Stepwise mutation of a minibinder against a DUF952 domain-containing protein

The target was a DUF952 domain-containing protein from Haloarchaeobius, or possibly one domain of it.

Target sequence: MGLILHIVPESDWDDDADEYRPPSLDEEGFIHCSKPEQVEDVANHPANDFPDDSLLVCIDESKVDADIEYEDGFPHIYGPLNTDAVASVVEFPITDEGEFGLPISVAMVEADVIKNSGT

Starting binder sequence: SIEAYKRRLAEMAEEAKAEARRKGAPEVVETVEQAQQAKVSAVVFAQTEPEEGLARLKRLRKAVLNEKNKLLKKLLLPLVSFSVDTVKRMMQ

Computed backbone of the complex, before any changes:
């Protein structure tokens, strides 16, 4: 499984929807995603103002219906996200220092998934 | 050797799970067990992709260091640190 992540405020995520269309899809043409090694820097960047109750949407890249293009190493989804590509949705925890930190659950999935993709 | 790593990690994981059981924390037992598989996978992957395998183990270690559950952190940190050190030795 190729794991990519999307940060979304809790209020903007609908567990019951069949597809997800954030404002960036209409405004910029794509959904902003991150690889696990990128997501903390994105979440904590001063230009980004994610609320403390933000979620991580964990996406199996291979199940996404829309085209995915990488720009400067960042995955961009050019279309609505079919929610059956979402493997899990978890809280993006805030550390004692007040910053977003990658949860153990996501770090474990990243480590385990790659064992099967060796070439 | 990778087999020596797997054997030692399994010993450490069984000790950690036993302590979690004594403290009545079955959710910690489950997490230690799941994390064992992930660490083995990353170390095996590091045999061919050592820099990326190391980076993944370091991200897992950072996630463990940020964990608010003190028992989980106490029990996982030695295991993930052992795995990081194993890959670092492989790279020398």
């Amino acid at each position: 499984m190729g794991l990519i992540l999307h940060i979304v405020p809790e209020s903007d995520w609908d567990d019951d929807a069949d597809e997800y269309r954030p404002p960036s899809l209409d405004e910029e043409g794509f959904i902003h995603c991150s690889k696990p090694e990128q997501v903390e820097d994105v979440a904590n960047h001063p230009a980004n103002d994610f609320p403390d109750d933000s979620l991580l949407v964990c996406i199996d890249e291979s199940k996404v219906d829309a085209d995915i293009e990488y720009e400067d190493g960042f995955p961009h989804i050019y279309g609505p996200l079919n929610t059956d590509a979402v493997a899990s949705v978890v809280e993006f925890p805030i550390t004692d220092e007040g910053e977003f930190g990658l949860p153990i659950s996501v770090a474990m999935v990243e480590a385990d998934v790659i064992k099967n993709s060796g070439t | 050797s990778i087999e020596a790593y797997k054997r030692r990690l399994a010993e450490m994981a069984e000790e950690a799970k036993a302590e979690a059981r004594r403290k009545g924390a079955p959710e910690v037992v489950e997490t230690v067990e799941q994390a064992q598989q992930a660490k083995v996978s990353a170390v095996v992957f590091a045999q061919t992709e050592p820099e990326e395998g190391l980076a993944r183990l370091k991200r897992l270690r950072k996630a463990v260091l940020n964990e608010k559950n003190k028992l989980l952190k106490k029990l996982l940190l030695p295991l993930v640190s052992f795995s990081v050190d194993t890959v670092k030795r492989m790279m020398q």

All structures and effects on binding were computed rather than measured, and are at best reasonable guesses.

The first step changed binder Ala13 to Val in helix 1 and Gly53 to Ala in helix 3. According to the prediction, this variant bound better than the starting design, and it became the incumbent, the best design so far and the basis for the next step. Neither position held a steady contact with the target before or after. Elsewhere, binder Leu60 came to rest against target Met108, while binder Ala35 lost its hold on that residue. Alanine favors a helix more than glycine does and may have steadied helix 3, but the mutations were not tested separately.

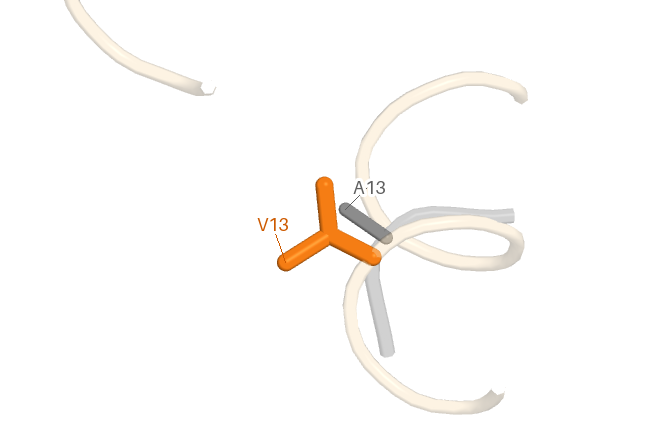
Binder Ala13 to Val, with no target residue near enough to draw, in the close-up colors of gray for the old side chain, orange for the new and blue for the target. Dashes in these pictures mark polar contacts in a single prediction; the text goes by what most predictions agree on, which may be fewer bonds.

The second step combined binder Gln37 to His, Ser41 to Ile, Phe45 to Ala and Val64 to Ser. Introducing them brought a large decline in predicted binding. In the incumbent, binder Ser41 hydrogen-bonded to target Asp112 and the backbone of Val113 and Ile114, a stretch that binder Gln37 only grazed. Binder Phe45 lay against target Val113, and binder Val64 against target Ile104. The variant could not be placed reliably on the target, so its contacts were unknown.

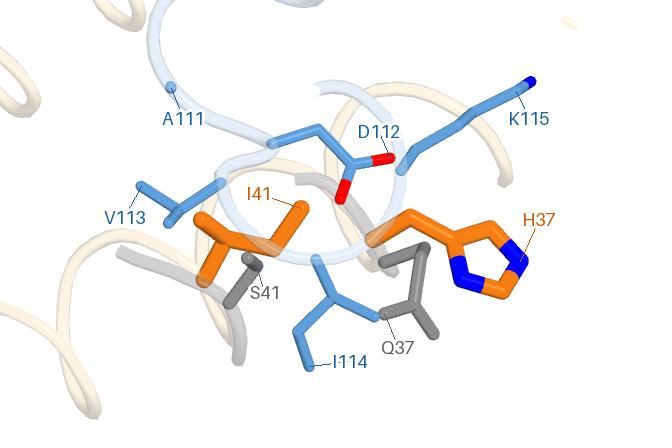
Binder Ser41 to Ile and Gln37 to His, superimposed on the earlier design's pose, beside target Ala111 through Lys115.

Changing binder Lys39 to Ala, in helix 2, probably improved binding, as modelled, and the mutation was carried forward. Neither side chain engaged the target steadily, although nearby binder Gln37 now packed against target Asp112. The benefit was presumably indirect, perhaps arising from how helix 2 sat.

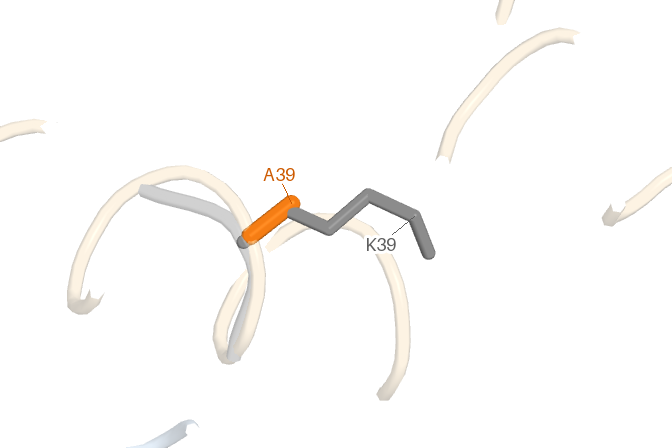
Binder Lys39 to Ala, with no target residue close enough to be shown.

The next step made binder Ser41 to Asp, Lys62 to Arg, Val64 to Phe and Leu76 to Pro. By the prediction, the variant bound far worse than the incumbent. The old residues had supplied the serine's hydrogen bonds, a salt bridge from binder Lys62 to target Glu40, and the packing of binder Val64 and Leu76 around target Ile104. No dependable arrangement of the new complex emerged. An aspartate could have repelled target Asp112, and a proline could have disrupted helix 4, but no cause was isolated.

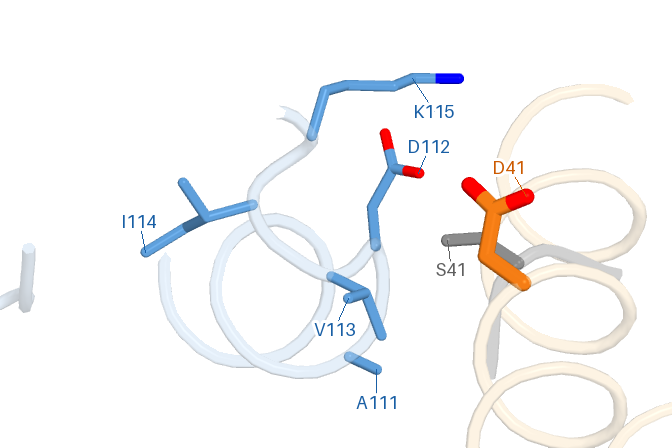
Binder Ser41 to Asp, with target Ala111 through Lys115.

Introducing binder Gln34 to Glu, Val44 to Glu, Phase45 to Glu and Leu60 to Val gave a steep fall in computed binding. Binder Glu34 only brushed target Met108, Glu45 lost the phenylalanine's contact with target Val113, and position 44 remained outside the interface. Binder Val60 still reached target Ala107 and Met108, but binder Gln37 and Ala38 parted from target Asp112 and Ala111, respectively. The added negative charge plausibly suited this acidic, partly nonpolar surface poorly.

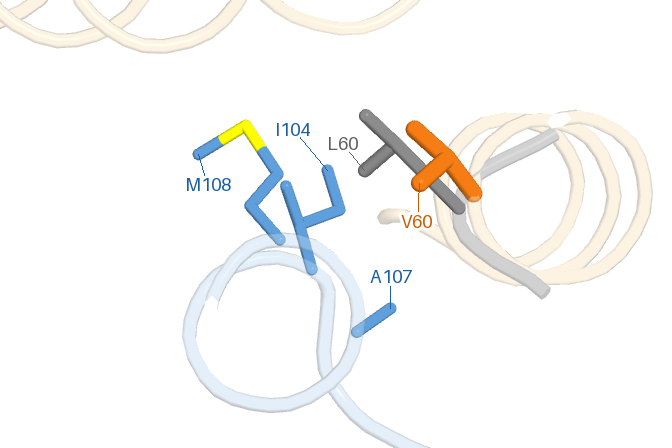
Binder Leu60 to Val, with target Ile104, Ala107 and Met108.

Binder Ser41 to Phe together with Ala42 to Pro, both in helix 2, was predicted to impair binding severely. The phenylalanine leaned on target Ile114 and Lys115 but replaced none of the serine's hydrogen bonds, and the proline lost the alanine's contact with target Ala111. Binder Gln37 also let go of target Asp112. New contacts, including a salt bridge from binder Arg59 to target Glu37, evidently did not compensate for the missing hydroxyl, a possibly distorted helix, or both.

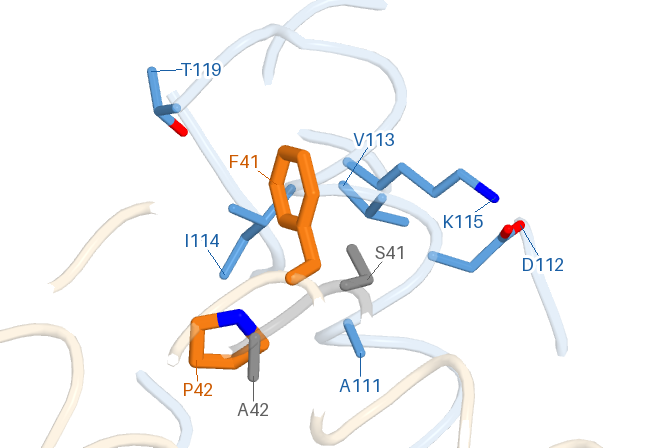
Binder Ser41 to Phe and Ala42 to Pro, with target Ala111 through Lys115 and Thr119.

The seventh step paired binder Ala35 to Gln with Leu60 to Asn. In the prediction, this variant bound far more weakly than the incumbent. Binder Gln35 gained a hydrogen bond to the backbone of target Ile104, while binder Asn60 kept contact with target Ala107 but not Met108. Binder Gln37 shifted from target Asp112 to Met108. A polar amide was probably a poor substitute for leucine on this nonpolar patch, though the larger residue at position 35 may also have contributed.

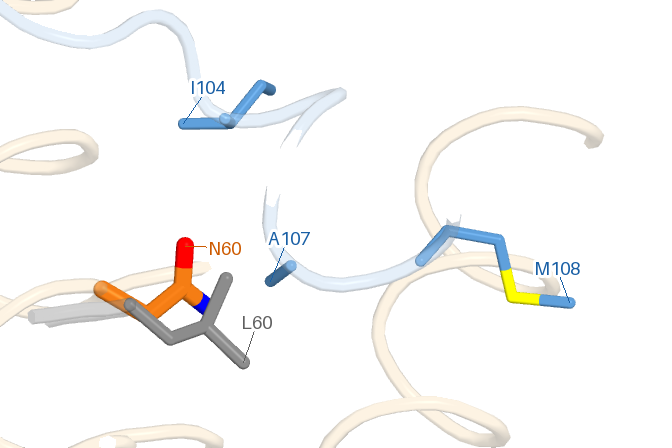
Binder Leu60 to Asn, with target Ile104, Ala107 and Met108.

With binder Gln34 to Met and Leu72 to Val, the result was no appreciable shift in predicted binding, and the incumbent stayed. Methionine lay against target Met108 as glutamine had, and binder position 72, in helix 4, skimmed target Ile104 with either side chain.

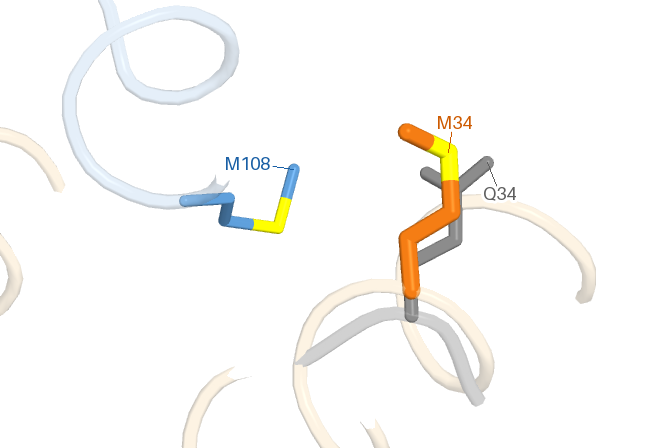
Binder Gln34 to Met, beside target Met108.

Binder Ser41 to Val, made alone, probably impaired binding, going by the computed result. Valine made no steady target contact, so the hydrogen bonds to target Asp112 and the backbone of Val113 and Ile114 disappeared. Binder Ala38 also came away from target Met108 and Ala111, although contacts formed elsewhere, such as that of binder Phe45 with target Thr119. This step isolated the serine and suggested that its small, hydrogen-bonding side chain helped seat helix 2.

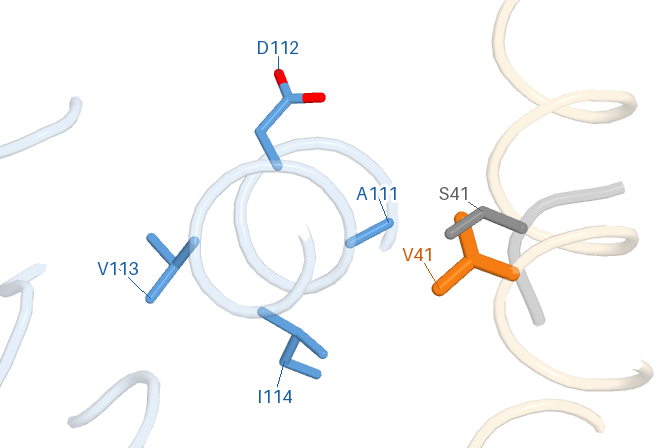
Binder Ser41 to Val, with target Ala111 through Ile114.

The tenth step brought together binder Val28 to Lys, Val40 to Thr, Arg56 to Lys and Lys88 to Glu. According to the prediction, the variant bound better than the incumbent, and all four mutations were retained. Only position 56, in helix 3, touched the target steadily. Lysine kept the arginine's hydrogen bond to the backbone of target Glu110 and its packing against Glu110 and Ala111, while adding a salt bridge to Glu110 and contact with target Val113. Binder Glu52 no longer sat near the like charge of target Glu110, though binder Ala38 lost contact with target Ala111. Better charge pairing was a plausible explanation, but the other mutations may have shared the credit.

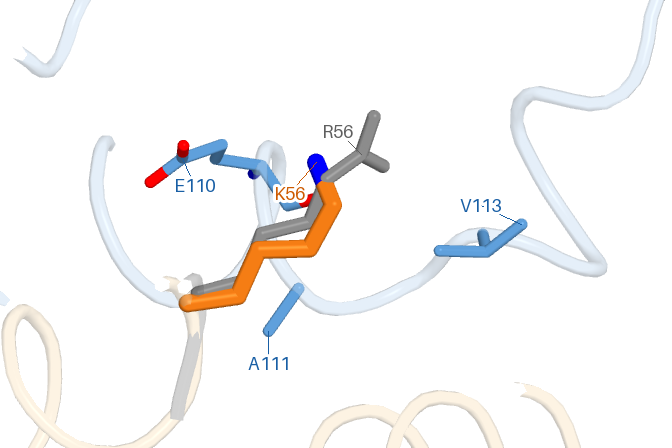
Binder Arg56 to Lys, with target Glu110, Ala111 and Val113.

Introducing binder Lys68 to Val, in the loop after helix 3, led to a decline in modelled binding. The lysine had hydrogen-bonded to the backbone of target Ile94 and rested against Thr95, whereas valine scarcely reached target Asp96. This position appeared to need a length and hydrogen-bonding ability that the valine side chain lacked.

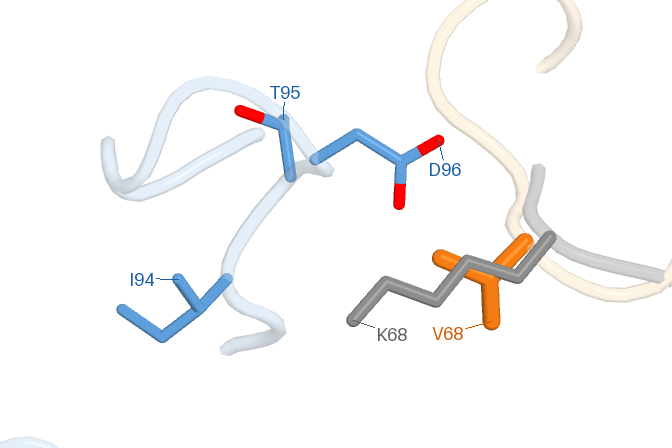
Binder Lys68 to Val, with target Ile94, Thr95 and Asp96.

The combination of binder Phe45 to Tyr, Lys56 to Arg, Glu67 to Arg and Lys68 to Arg was expected to weaken binding greatly. Binder Arg56 lost the lysine's salt bridge to target Glu110 and its contact with Val113. However, binder Tyr45 and Arg67 preserved the earlier packing, and binder Arg68 kept the bond to target Ile94 while gaining a salt bridge to Asp96. The reversal at position 56 may have contributed, but the contacts did not explain so large a loss.

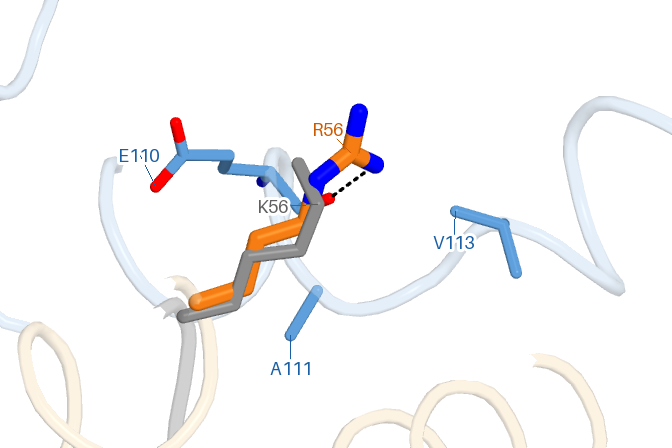
Binder Lys56 to Arg, with target Glu110, Ala111 and Val113.

The variant with binder Ala10 to Ser was predicted to bind much as the incumbent did, and was not adopted. This helix 1 position had no steady contact with the target in either form.

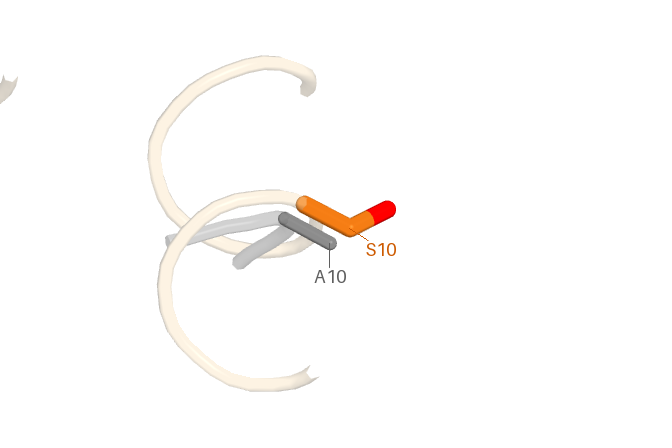
Binder Ala10 to Ser, with no target residue near enough to appear.

Introducing binder Val64 to Met, in helix 3, left computed binding about where it was, so valine remained. Both side chains packed against target Ile104, which suggested that there was room for a longer, flexible nonpolar residue but little to gain from it.

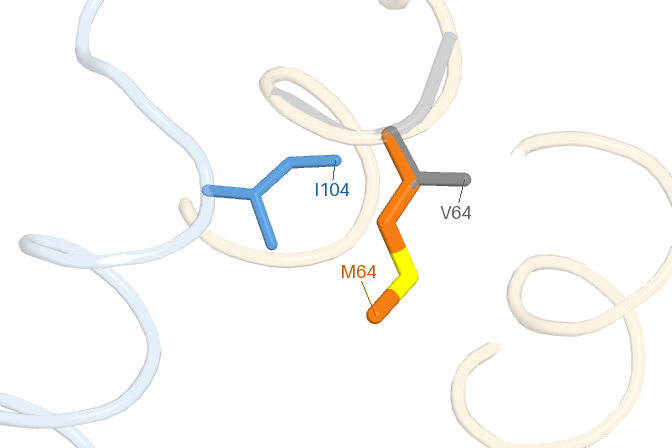
Binder Val64 to Met, beside target Ile104.

Binder Leu60 to Ala probably impaired binding by a wide margin, as modelled. Leucine had covered target Ala107 and Met108, and alanine hardly touched either. Binder Ala35 also replaced Gln34 against target Met108. As a lone mutation, this implied that nonpolar bulk at position 60 was a major support of the interface.

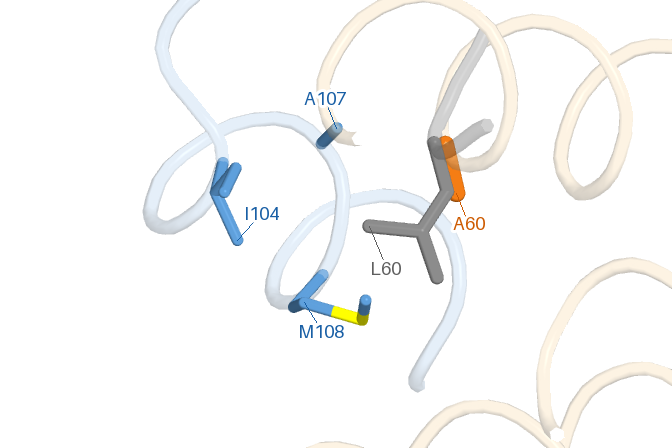
Binder Leu60 to Ala, with target Ile104, Ala107 and Met108.

The next step paired binder Ser41 to Trp with Ala63 to Ile. The prediction had this variant binding far worse than the incumbent. Binder Ile63 extended the alanine's contact with target Ile104 to Leu102 and Pro103. The tryptophan, however, only lay against target Ile114, the serine's hydrogen bonds were gone, and binder Gln37 and Ala38 separated from target Asp112 and Met108, respectively. The loss resembled those seen with other replacements of Ser41, although the effect of Ile63 itself remained unknown.

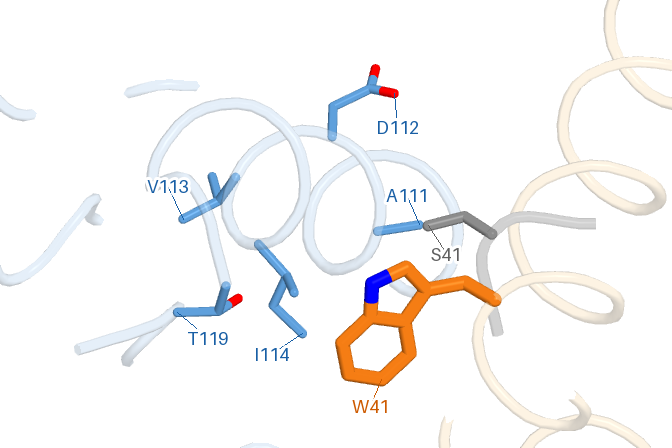
Binder Ser41 to Trp, with target Ala111 through Ile114 and Thr119.

Introducing binder Leu60 to Trp produced no clear shift in predicted binding, and the incumbent stood. Tryptophan kept the contacts with target Ala107 and Met108 and reached Ala111, as binder Ala42 now did too. In exchange, binder Gln34 left target Met108, and binder Lys56 lost its hydrogen bond to the backbone of target Glu110. The gains and losses may have roughly cancelled.

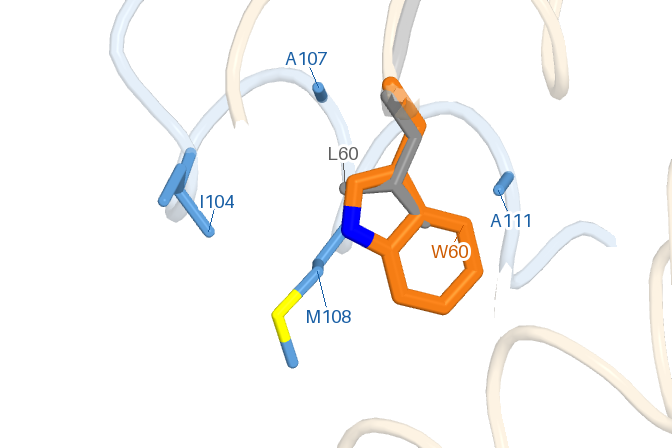
Binder Leu60 to Trp, with target Ile104, Ala107, Met108 and Ala111.

The best design overall was that of the tenth step, carrying binder Ala13 to Val, Val28 to Lys, Lys39 to Ala, Val40 to Thr, Gly53 to Ala, Arg56 to Lys and Lys88 to Glu. It was predicted to bind far better than the starting design, and its interface was modelled with confidence.

Final binder sequence: SIEAYKRRLAEMVEEAKAEARRKGAPEKVETVEQAQQAATSAVVFAQTEPEEALAKLKRLRKAVLNEKNKLLKKLLLPLVSFSVDTVERMMQ

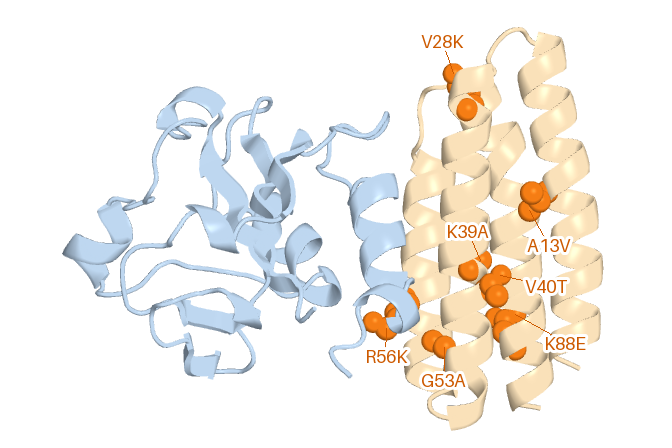
The whole final complex, with the target in pale blue, the binder in pale orange and the side chains that differ from the start as orange spheres.

Taken together, the predictions favored a binder with both a polar and a nonpolar anchor. The polar anchor was binder Ser41, whose small side chain hydrogen-bonded to target Asp112 and the backbone of Val113 and Ile114, with binder Gln37 alongside. The nonpolar anchor was a large side chain at binder position 60 over target Ala107 and Met108, where leucine sufficed and tryptophan did about as well. The predictions also preferred lysine to valine at binder position 68, reaching the backbone of target Ile94, and, less certainly, lysine to arginine at position 56, facing target Glu110.

Around these, the favored design placed binder Ala63, Val64, Glu67 and Leu76 against target Ile104, binder Gln34 and Ala38 against target Met108, and binder Phe45 against target Val113. Binder Arg59 and Lys62 paired with the acidic target residues Glu110 and Glu40. The need for these side chains was not established individually, and methionine was tolerated at binder positions 34 and 64. Positions without steady target contact also mattered, as binder Ala39 showed. The predictions argued most directly against replacing binder Ser41 or cutting back Leu60 or Lys68. On the weaker evidence of combined mutations, they also disfavored a polar residue at binder position 60, prolines within the helices, and added acidic residues along helix 2.